# Redesigning a helical minibinder against HPr

A patch of exposed leucines ringed by polar groups poses a chemical problem: a binder must cover the hydrocarbon while replacing any hydrogen bonds to water that it disrupts. Here the patch belonged to an HPr family phosphocarrier protein from Bacillota, and the binder was a 77-residue helical miniprotein.

Target sequence: MTEKDVTISIPAGLTAKTVTVIVEKANSFSSSIVFESDHRRVNGKSLLGVLSLGLKCGDTFALSASGDDEIDAVEALSAML

Starting binder: SSTNELKVLQKLLSEDQLEEFLDIVREARDKGDIDETFKAFFKYLAKKQGPEKVRDFIKRVVKEHGVDIDVDEVLAN

This is the structural model for those sequences.
Amino acid sequence: MTEKDVTISIPAGLTAKTVTVIVEKANSFSSSIVFESDHRRVNGKSLLGVLSLGLKCGDTFALSASGDDEIDAVEALSAML
Amino acid sequence: SSTNELKVLQKLLSEDQLEEFLDIVREARDKGDIDETFKAFFKYLAKKQGPEKVRDFIKRVVKEHGVDIDVDEVLAN
Repeated sequence: MTEKDVTISIPAGLTAKTVTVIVEKANSFSSSIVFESDHRRVNGKSLLGVLSLGLKCGDTFALSASGDDEIDAVEALSAML
Repeated sequence: SSTNELKVLQKLLSEDQLEEFLDIVREARDKGDIDETFKAFFKYLAKKQGPEKVRDFIKRVVKEHGVDIDVDEVLAN
């Protein structure tokens, strides 16, 4: 398992378009992916899951991945945020 | 699966409607209840598409996300 705290640097925050792109990228990895914010854990491959966190610019969440490509998954997804 | 969820949502809602959902979620976030967030989304989706059109999809989302929501009750209001 690879875990990293990510702070949203995108000025508009995570728009629905941005979350869609992130979730599409997450679905390209074989690893399980979890976003956790304020005691809520969601499947990072789920559009509704990630949207339900309501992440804004300046928010910090925990990004974790577990699987064969877990390091690549965390690196790629964190770079988009 | 999560890929199927994405395709269904993109078919049901425009990007603008997903953005409106995100606004609802952000407003409800201070309450800290994921069940309330999903309930707000289901009411929005049913309002935009009609409750009968989306009922089976919403029931699947409830099952997949493990939320404690009576879908028939929520869509009746």

All structures and effects on binding were computed, not measured. Each variant was compared with its parent, the best design up to that point.

## S2G+V25A+R26Q

The binder with S2G+V25A+R26Q was predicted to outbind its parent, the starting design, by a wide margin. In helix 2, Ala25 still lay against target Ser52. Gln26 kept the arginine's hydrogen bond to the target's Leu55 backbone, lost the one to Leu14 and added contact with Lys56. In helix 1, Gly2 gave up a hydrogen bond to target Asn43.

Smaller side chains may have allowed a closer fit, and removing a positive charge near target Lys56 may have helped, but no mutation was tested alone. This variant became the parent.

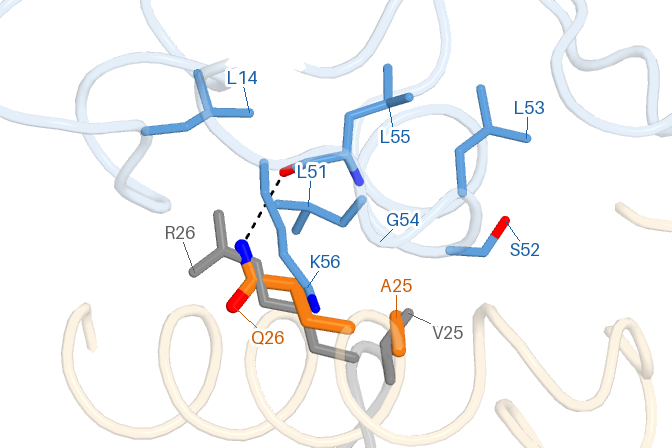
R26Q and V25A near target Ser52, Gly54, Leu55 and Lys56, with old side chains gray, new ones orange and target residues blue. Throughout, dashed lines are the polar contacts of just the one model drawn; only those that persist from model to model count as bonds in the text.

## E5Q+A25R

Per the model, E5Q+A25R probably impaired recognition severely, and it was discarded. No reliable complex emerged. In helix 1, Glu5 had hydrogen-bonded to target Ser46 and the Leu47 backbone, a job that generally suits a carboxylate better than an amide. Arginine may also have been too large for Ala25's place against target Ser52.

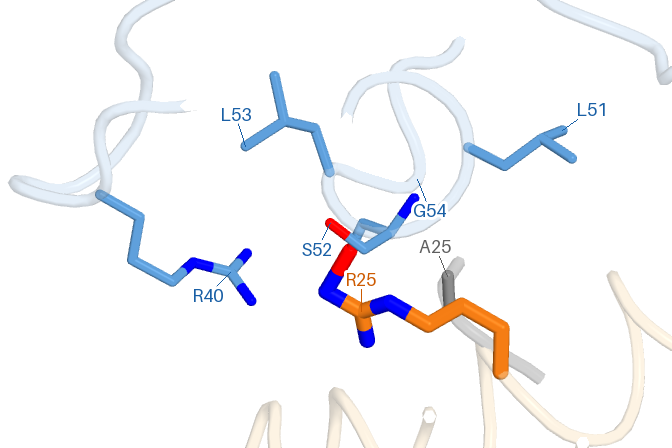
A25R beside target Leu51, Ser52 and Leu53.

## E19M+F38T

E19M+F38T was computed to reduce affinity sharply, so the parent stayed. The model could not place this binder with confidence. Methionine could not replace the hydrogen bond from Glu19, in helix 2, to the target's Ala16 backbone, and threonine removed the helix 3 ring that had rested on target Ser52. Either loss might have been responsible.

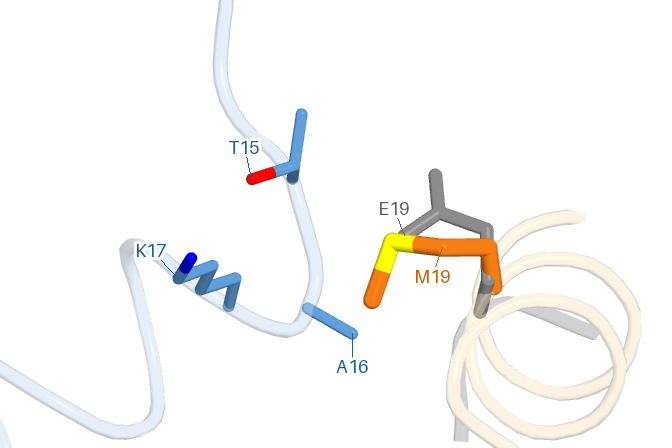
E19M, laid onto the parent's pose, near target Thr15, Ala16 and Lys17.

## E5D+I34Q

Predicted binding strength for E5D+I34Q seemed level with the parent's, and it was not adopted. The shorter Asp5 still hydrogen-bonded to target Ser46 but no longer to the Leu47 backbone. In helix 3, Ile34 had leaned on target Arg40 and Ser52, whereas Gln34 hydrogen-bonded to Arg40 and the Leu53 backbone. A loss and a gain may have cancelled.

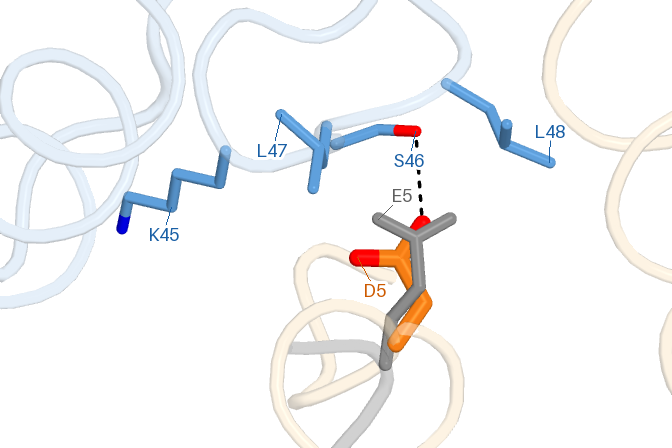
E5D near target Ser46, Leu47 and Leu48.

## F21H+L22K

For F21H+L22K, modelled affinity fell, and the parent was kept. Phe21, in helix 2, had covered target Leu48, Leu51 and Ser52, but the more polar histidine made no lasting contact. Lys22 still touched target Thr15 and Leu51, as leucine had, though it brought a charge to a largely nonpolar spot. Both changes plausibly weakened hydrophobic packing.

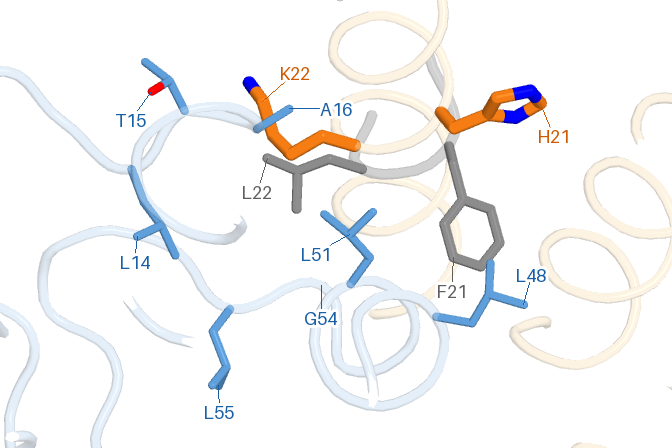
F21H and L22K near target Thr15, Leu48 and Leu51.

## L6A+E19I

The prediction for L6A+E19I was likely worse binding, and it was dropped. Leu6, in helix 1, had nestled against target Val23, Glu24 and Leu47, which alanine appeared too short to reach. Ile19 only grazed target Ala16 and, like methionine earlier, could not hydrogen-bond to its backbone through the side chain.

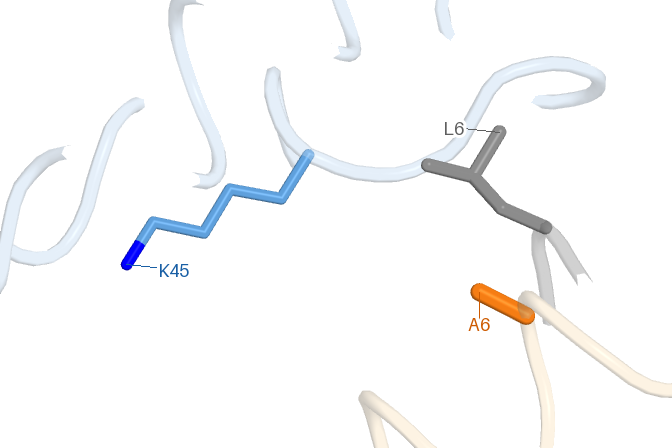
L6A near target Lys45, with the parent laid onto the new pose.

## E5Y+Q26W

The binder with E5Y+Q26W was predicted to underperform the parent badly and was set aside. It had no trustworthy docked structure. Bulky rings replaced Glu5 and Gln26, which had hydrogen-bonded to the target backbone at Leu47 and Leu55, respectively. Such bonds demand close, well-aimed approaches that the rings probably could not reproduce.

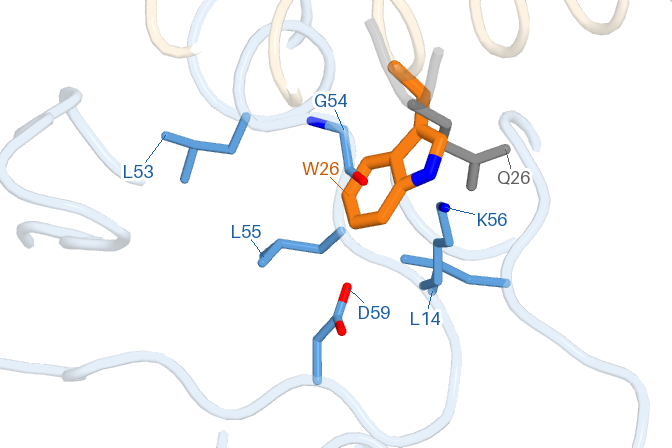
Q26W, laid onto the parent's pose, near target Gly54, Leu55 and Lys56.

## E5Y+R29Y

According to the model, E5Y+R29Y probably harmed recognition greatly, leaving the parent in place. The binding mode was again uncertain. Arg29, in helix 2, had formed salt bridges with target Asp38 and Asp59, which neutral tyrosine could not supply. E5Y was shared with the previous variant and might have explained both results, but it was never tested alone.

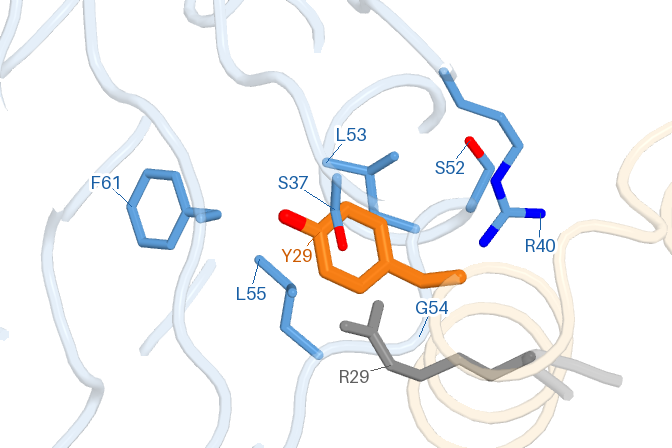
R29Y, laid onto the parent's pose, near target Ser37, Arg40, Leu53 and Gly54.

## E19D+I34Q

E19D+I34Q was a predicted affinity-enhancing change and became the parent. Asp19 preserved the hydrogen bond to the target's Ala16 backbone while shedding contact with Thr15. Gln34 stayed against target Arg40 and now hydrogen-bonded to Ser52, which isoleucine had merely touched.

A shorter acid has less flexibility to lose on binding, which may have helped. Since I34Q had also appeared in a neutral pair, its own contribution remained unclear.

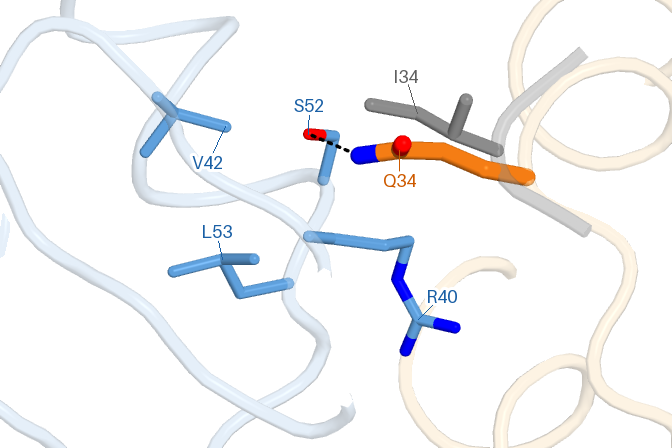
I34Q near target Arg40, Ser52 and Leu53.

## L9K+R29M+F41I

Computed binding strength for L9K+R29M+F41I seemed far below the parent's, and it was rejected. No dependable pose was found. Lysine put a charge where Leu9, in helix 1, had met target Leu47 and Leu48, while methionine removed Arg29's salt bridges. Phe41, in helix 3, had only brushed target Leu48 but may have supported the binder's fold.

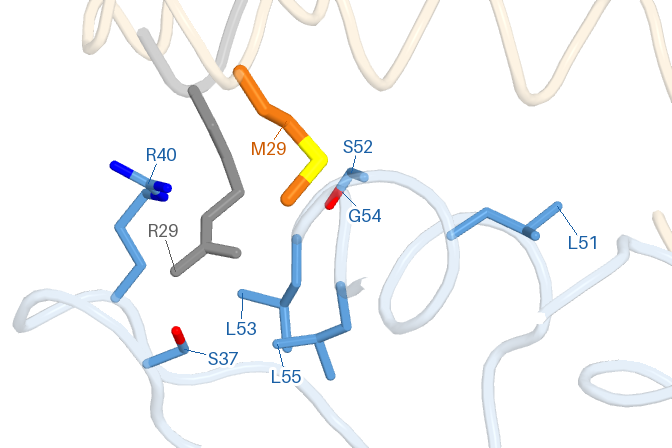
R29M, laid onto the parent's pose, near target Arg40, Leu53 and Gly54.

## L18S+F38L

For L18S+F38L, predicted affinity fell steeply, so the parent stood. This complex also could not be modelled confidently. Leu18, in helix 2, had covered target Leu47 and Leu51, and small, polar serine was a poor substitute on chemical grounds. Leucine kept binder position 38 nonpolar, but may not have filled the ring's space beside target Ser52.

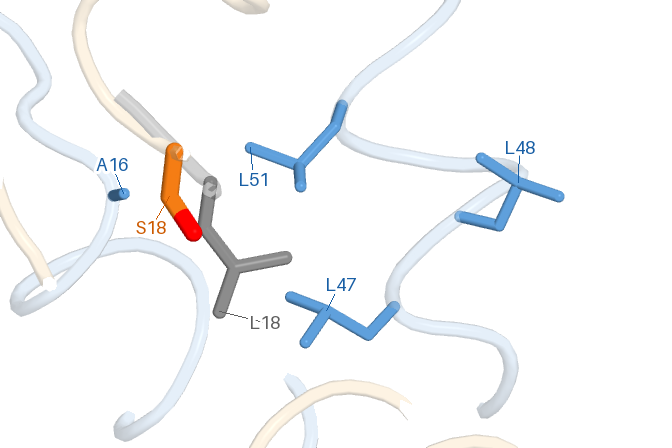
L18S near target Leu47, Leu48 and Leu51.

## Q10K+T37I

The model's verdict on Q10K+T37I was likely better binding, and both mutations were carried forward. In helix 1, Gln10 had scarcely reached target Glu24, whereas Lys10 formed a salt bridge with it. In helix 3, Ile37 lightly touched target Ser52, where threonine had made no stable contact. The charge pair, the extra nonpolar bulk or both could have helped.

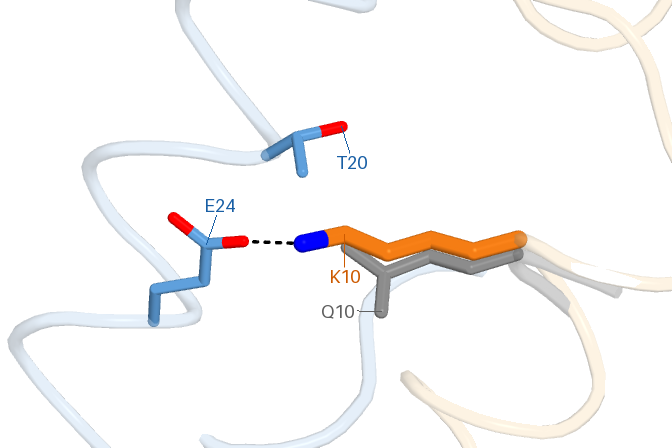
Q10K near target Thr20 and Glu24.

## L6I+K10Y+E15Q

The binder with L6I+K10Y+E15Q was expected to underperform the parent and was not kept. Ile6 lost leucine's contact with target Val23, and Tyr10 traded the salt bridge for a hydrogen bond to target Thr20. Gln15, in helix 2, still touched target Lys17 but lacked the complementary charge. Binder Leu18 also lost target Leu47 and Leu51, suggesting a loosened hydrophobic center.

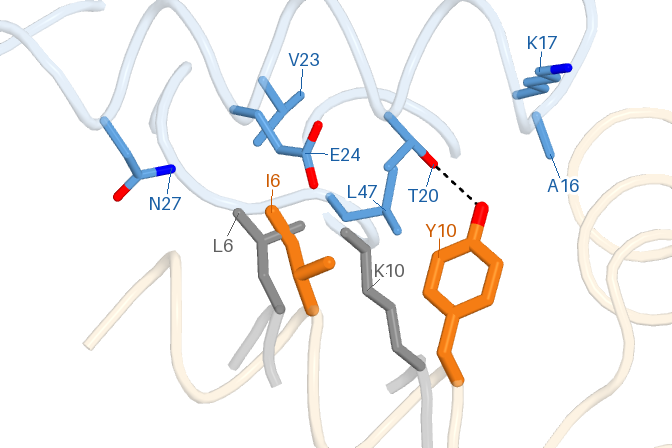
L6I and K10Y near target Thr20, Val23, Glu24 and Leu47.

## F41L+K53R

Per the model, F41L+K53R probably impaired recognition heavily, and it was discarded. Neither Phe41 nor the binder's helix 4 residue Lys53 had touched the target consistently; afterwards Leu41 just brushed target Leu48, and Arg53 still made no steady contact.

These local contacts did not explain the result. However, the pose shifted and binder Leu6 lost target Val23 and Leu47, perhaps because packing within the binder had changed.

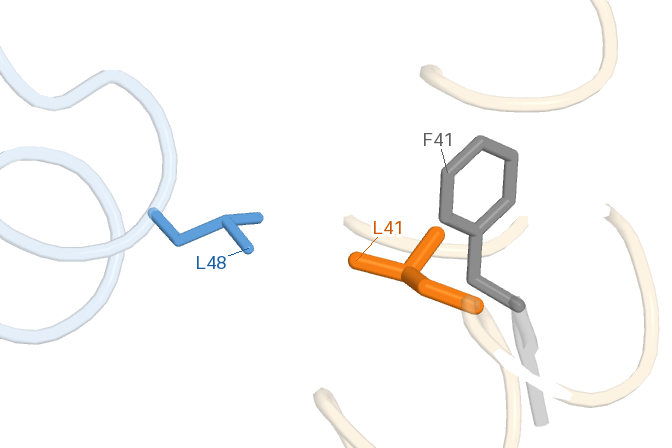
F41L near target Leu48, with the parent laid onto the new pose.

## K10Q+F21L

K10Q+F21L was modelled as an affinity-enhancing change and became the parent. Restoring Gln10 gave up the salt bridge with target Glu24, and Leu21 kept only target Leu51 among phenylalanine's partners. Elsewhere, binder Ile37 settled against target Ser52, Phe41 met target Leu48, and the Gly32 backbone hydrogen-bonded to target Arg40.

Leucine, unlike the histidine tried earlier, kept position 21 nonpolar, and its smaller size may have let helix 3 approach more closely.

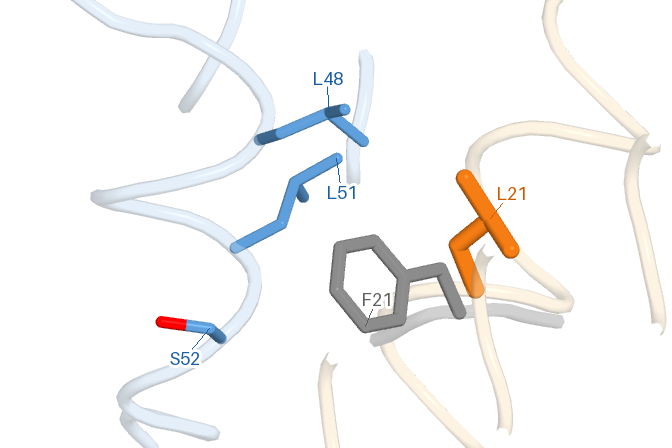
F21L near target Leu48, Leu51 and Ser52.

## T3S+L22S

Predicted binding strength for T3S+L22S seemed lower than the parent's, and it was dropped. Ser3, in helix 1, kept its backbone hydrogen bond to target Asn27 but lost the side-chain one. Ser22 gained a hydrogen bond to the target's Leu14 backbone while giving up leucine's packing against Thr15, Leu51 and Gly54. The new bond apparently did not repay these losses.

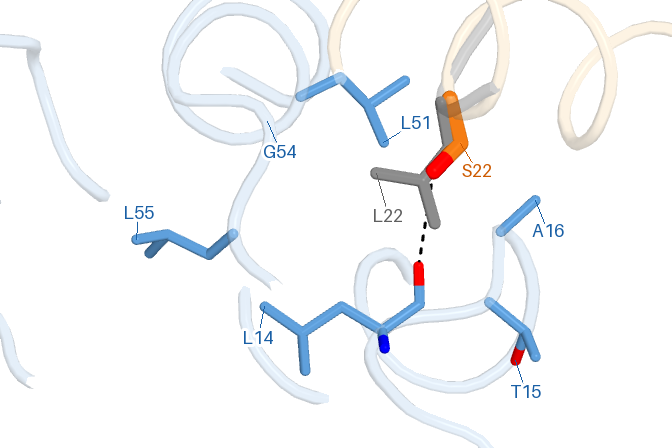
L22S near target Leu14, Thr15, Leu51 and Gly54.

## F38H+F41L

For F38H+F41L, computed affinity fell, so the parent was retained. Both phenylalanines had by now lain against target Leu48 and Ser52, with Phe41 also reaching Leu51. His38 barely met Ser52, and Leu41 kept that serine but neither leucine. Reduced hydrophobic cover probably outweighed a new salt bridge between binder Asp30 and target Lys56.

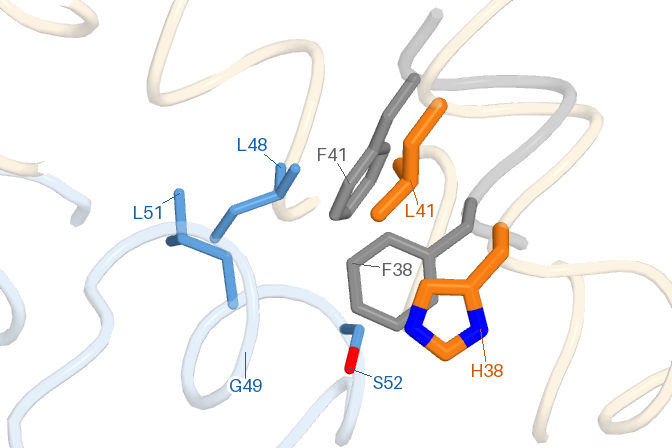
F38H and F41L near target Leu48, Leu51 and Ser52.

## Q10K+D33S

The prediction for Q10K+D33S was likely no change, and the parent stayed. Lys10 restored the salt bridge with target Glu24, while Ser33, in a binder loop, grazed target Arg40 just as aspartate had. Exposed salt bridges often yield little because water already stabilizes both charges, although D33S could have masked a gain.

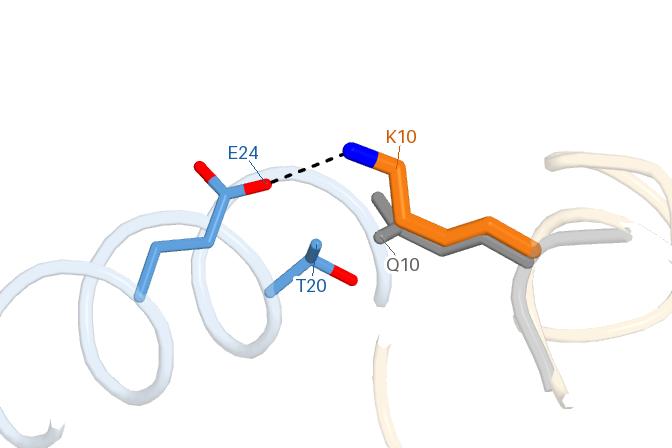
Q10K beside target Thr20 and Glu24.

## D19I+R29E

The binder with D19I+R29E was predicted to underperform the parent by a large margin and was rejected. Ile19 lost the hydrogen bond to the target's Ala16 backbone. Arg29 had paired with target Asp59 and hydrogen-bonded to the Gly54 backbone, whereas Glu29 held no steady contact. Reversing the charge probably introduced repulsion from target Asp59.

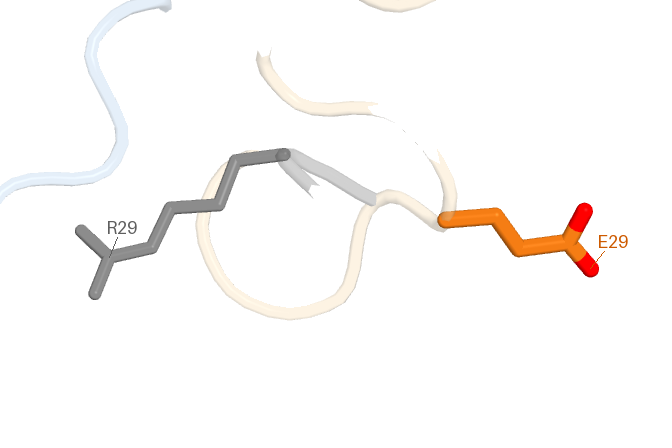
R29E, with the parent laid onto the new pose and no target residue close enough to be drawn.

## The resulting design

The best design overall came from K10Q+F21L and differed from the start by S2G+E19D+F21L+V25A+R26Q+I34Q+T37I. It was predicted to bind far better than the starting design, with a confidently modelled interface.

Final binder: SGTNELKVLQKLLSEDQLDELLDIAQEARDKGDQDEIFKAFFKYLAKKQGPEKVRDFIKRVVKEHGVDIDVDEVLAN

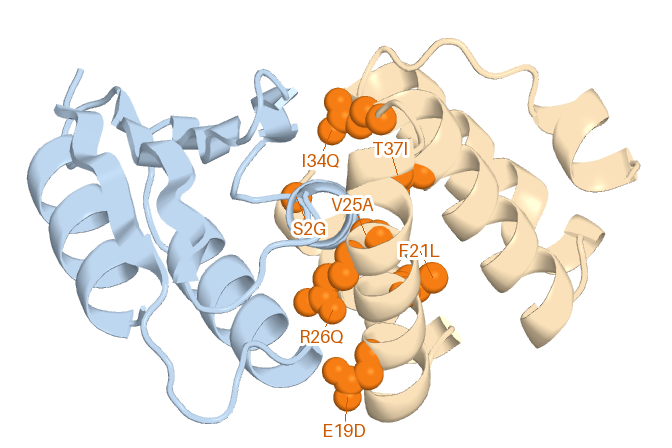
The whole final complex, with the target pale blue, the binder pale orange and side chains that differ from the start as orange spheres.

## What this target wants from a binder

Because mutations always came in groups, these preferences were inferences. The predictions favored nonpolar cover over target Leu47, Leu48 and Leu51, supplied by binder leucines at 6, 9, 18, 21 and 22 and phenylalanines at 38 and 41. Around target Ser52, they favored small Ala25, nonpolar Ile37 and hydrogen-bonding Gln34.

At the rim, they favored an acid at binder position 5 for target Ser46 and the adjacent backbone, and another at 19 for the Ala16 backbone. Binder Gln26 suited the target's Leu55 backbone, and Arg29 complemented target Asp59. A salt bridge to target Glu24 appeared optional.

The predictions argued against small or polar replacements for the central leucines, loss of the rings at 38 and 41, and bulky residues at 5, 25 or 26. They also disfavored a nonpolar side chain at 19 and loss of the positive charge at 29.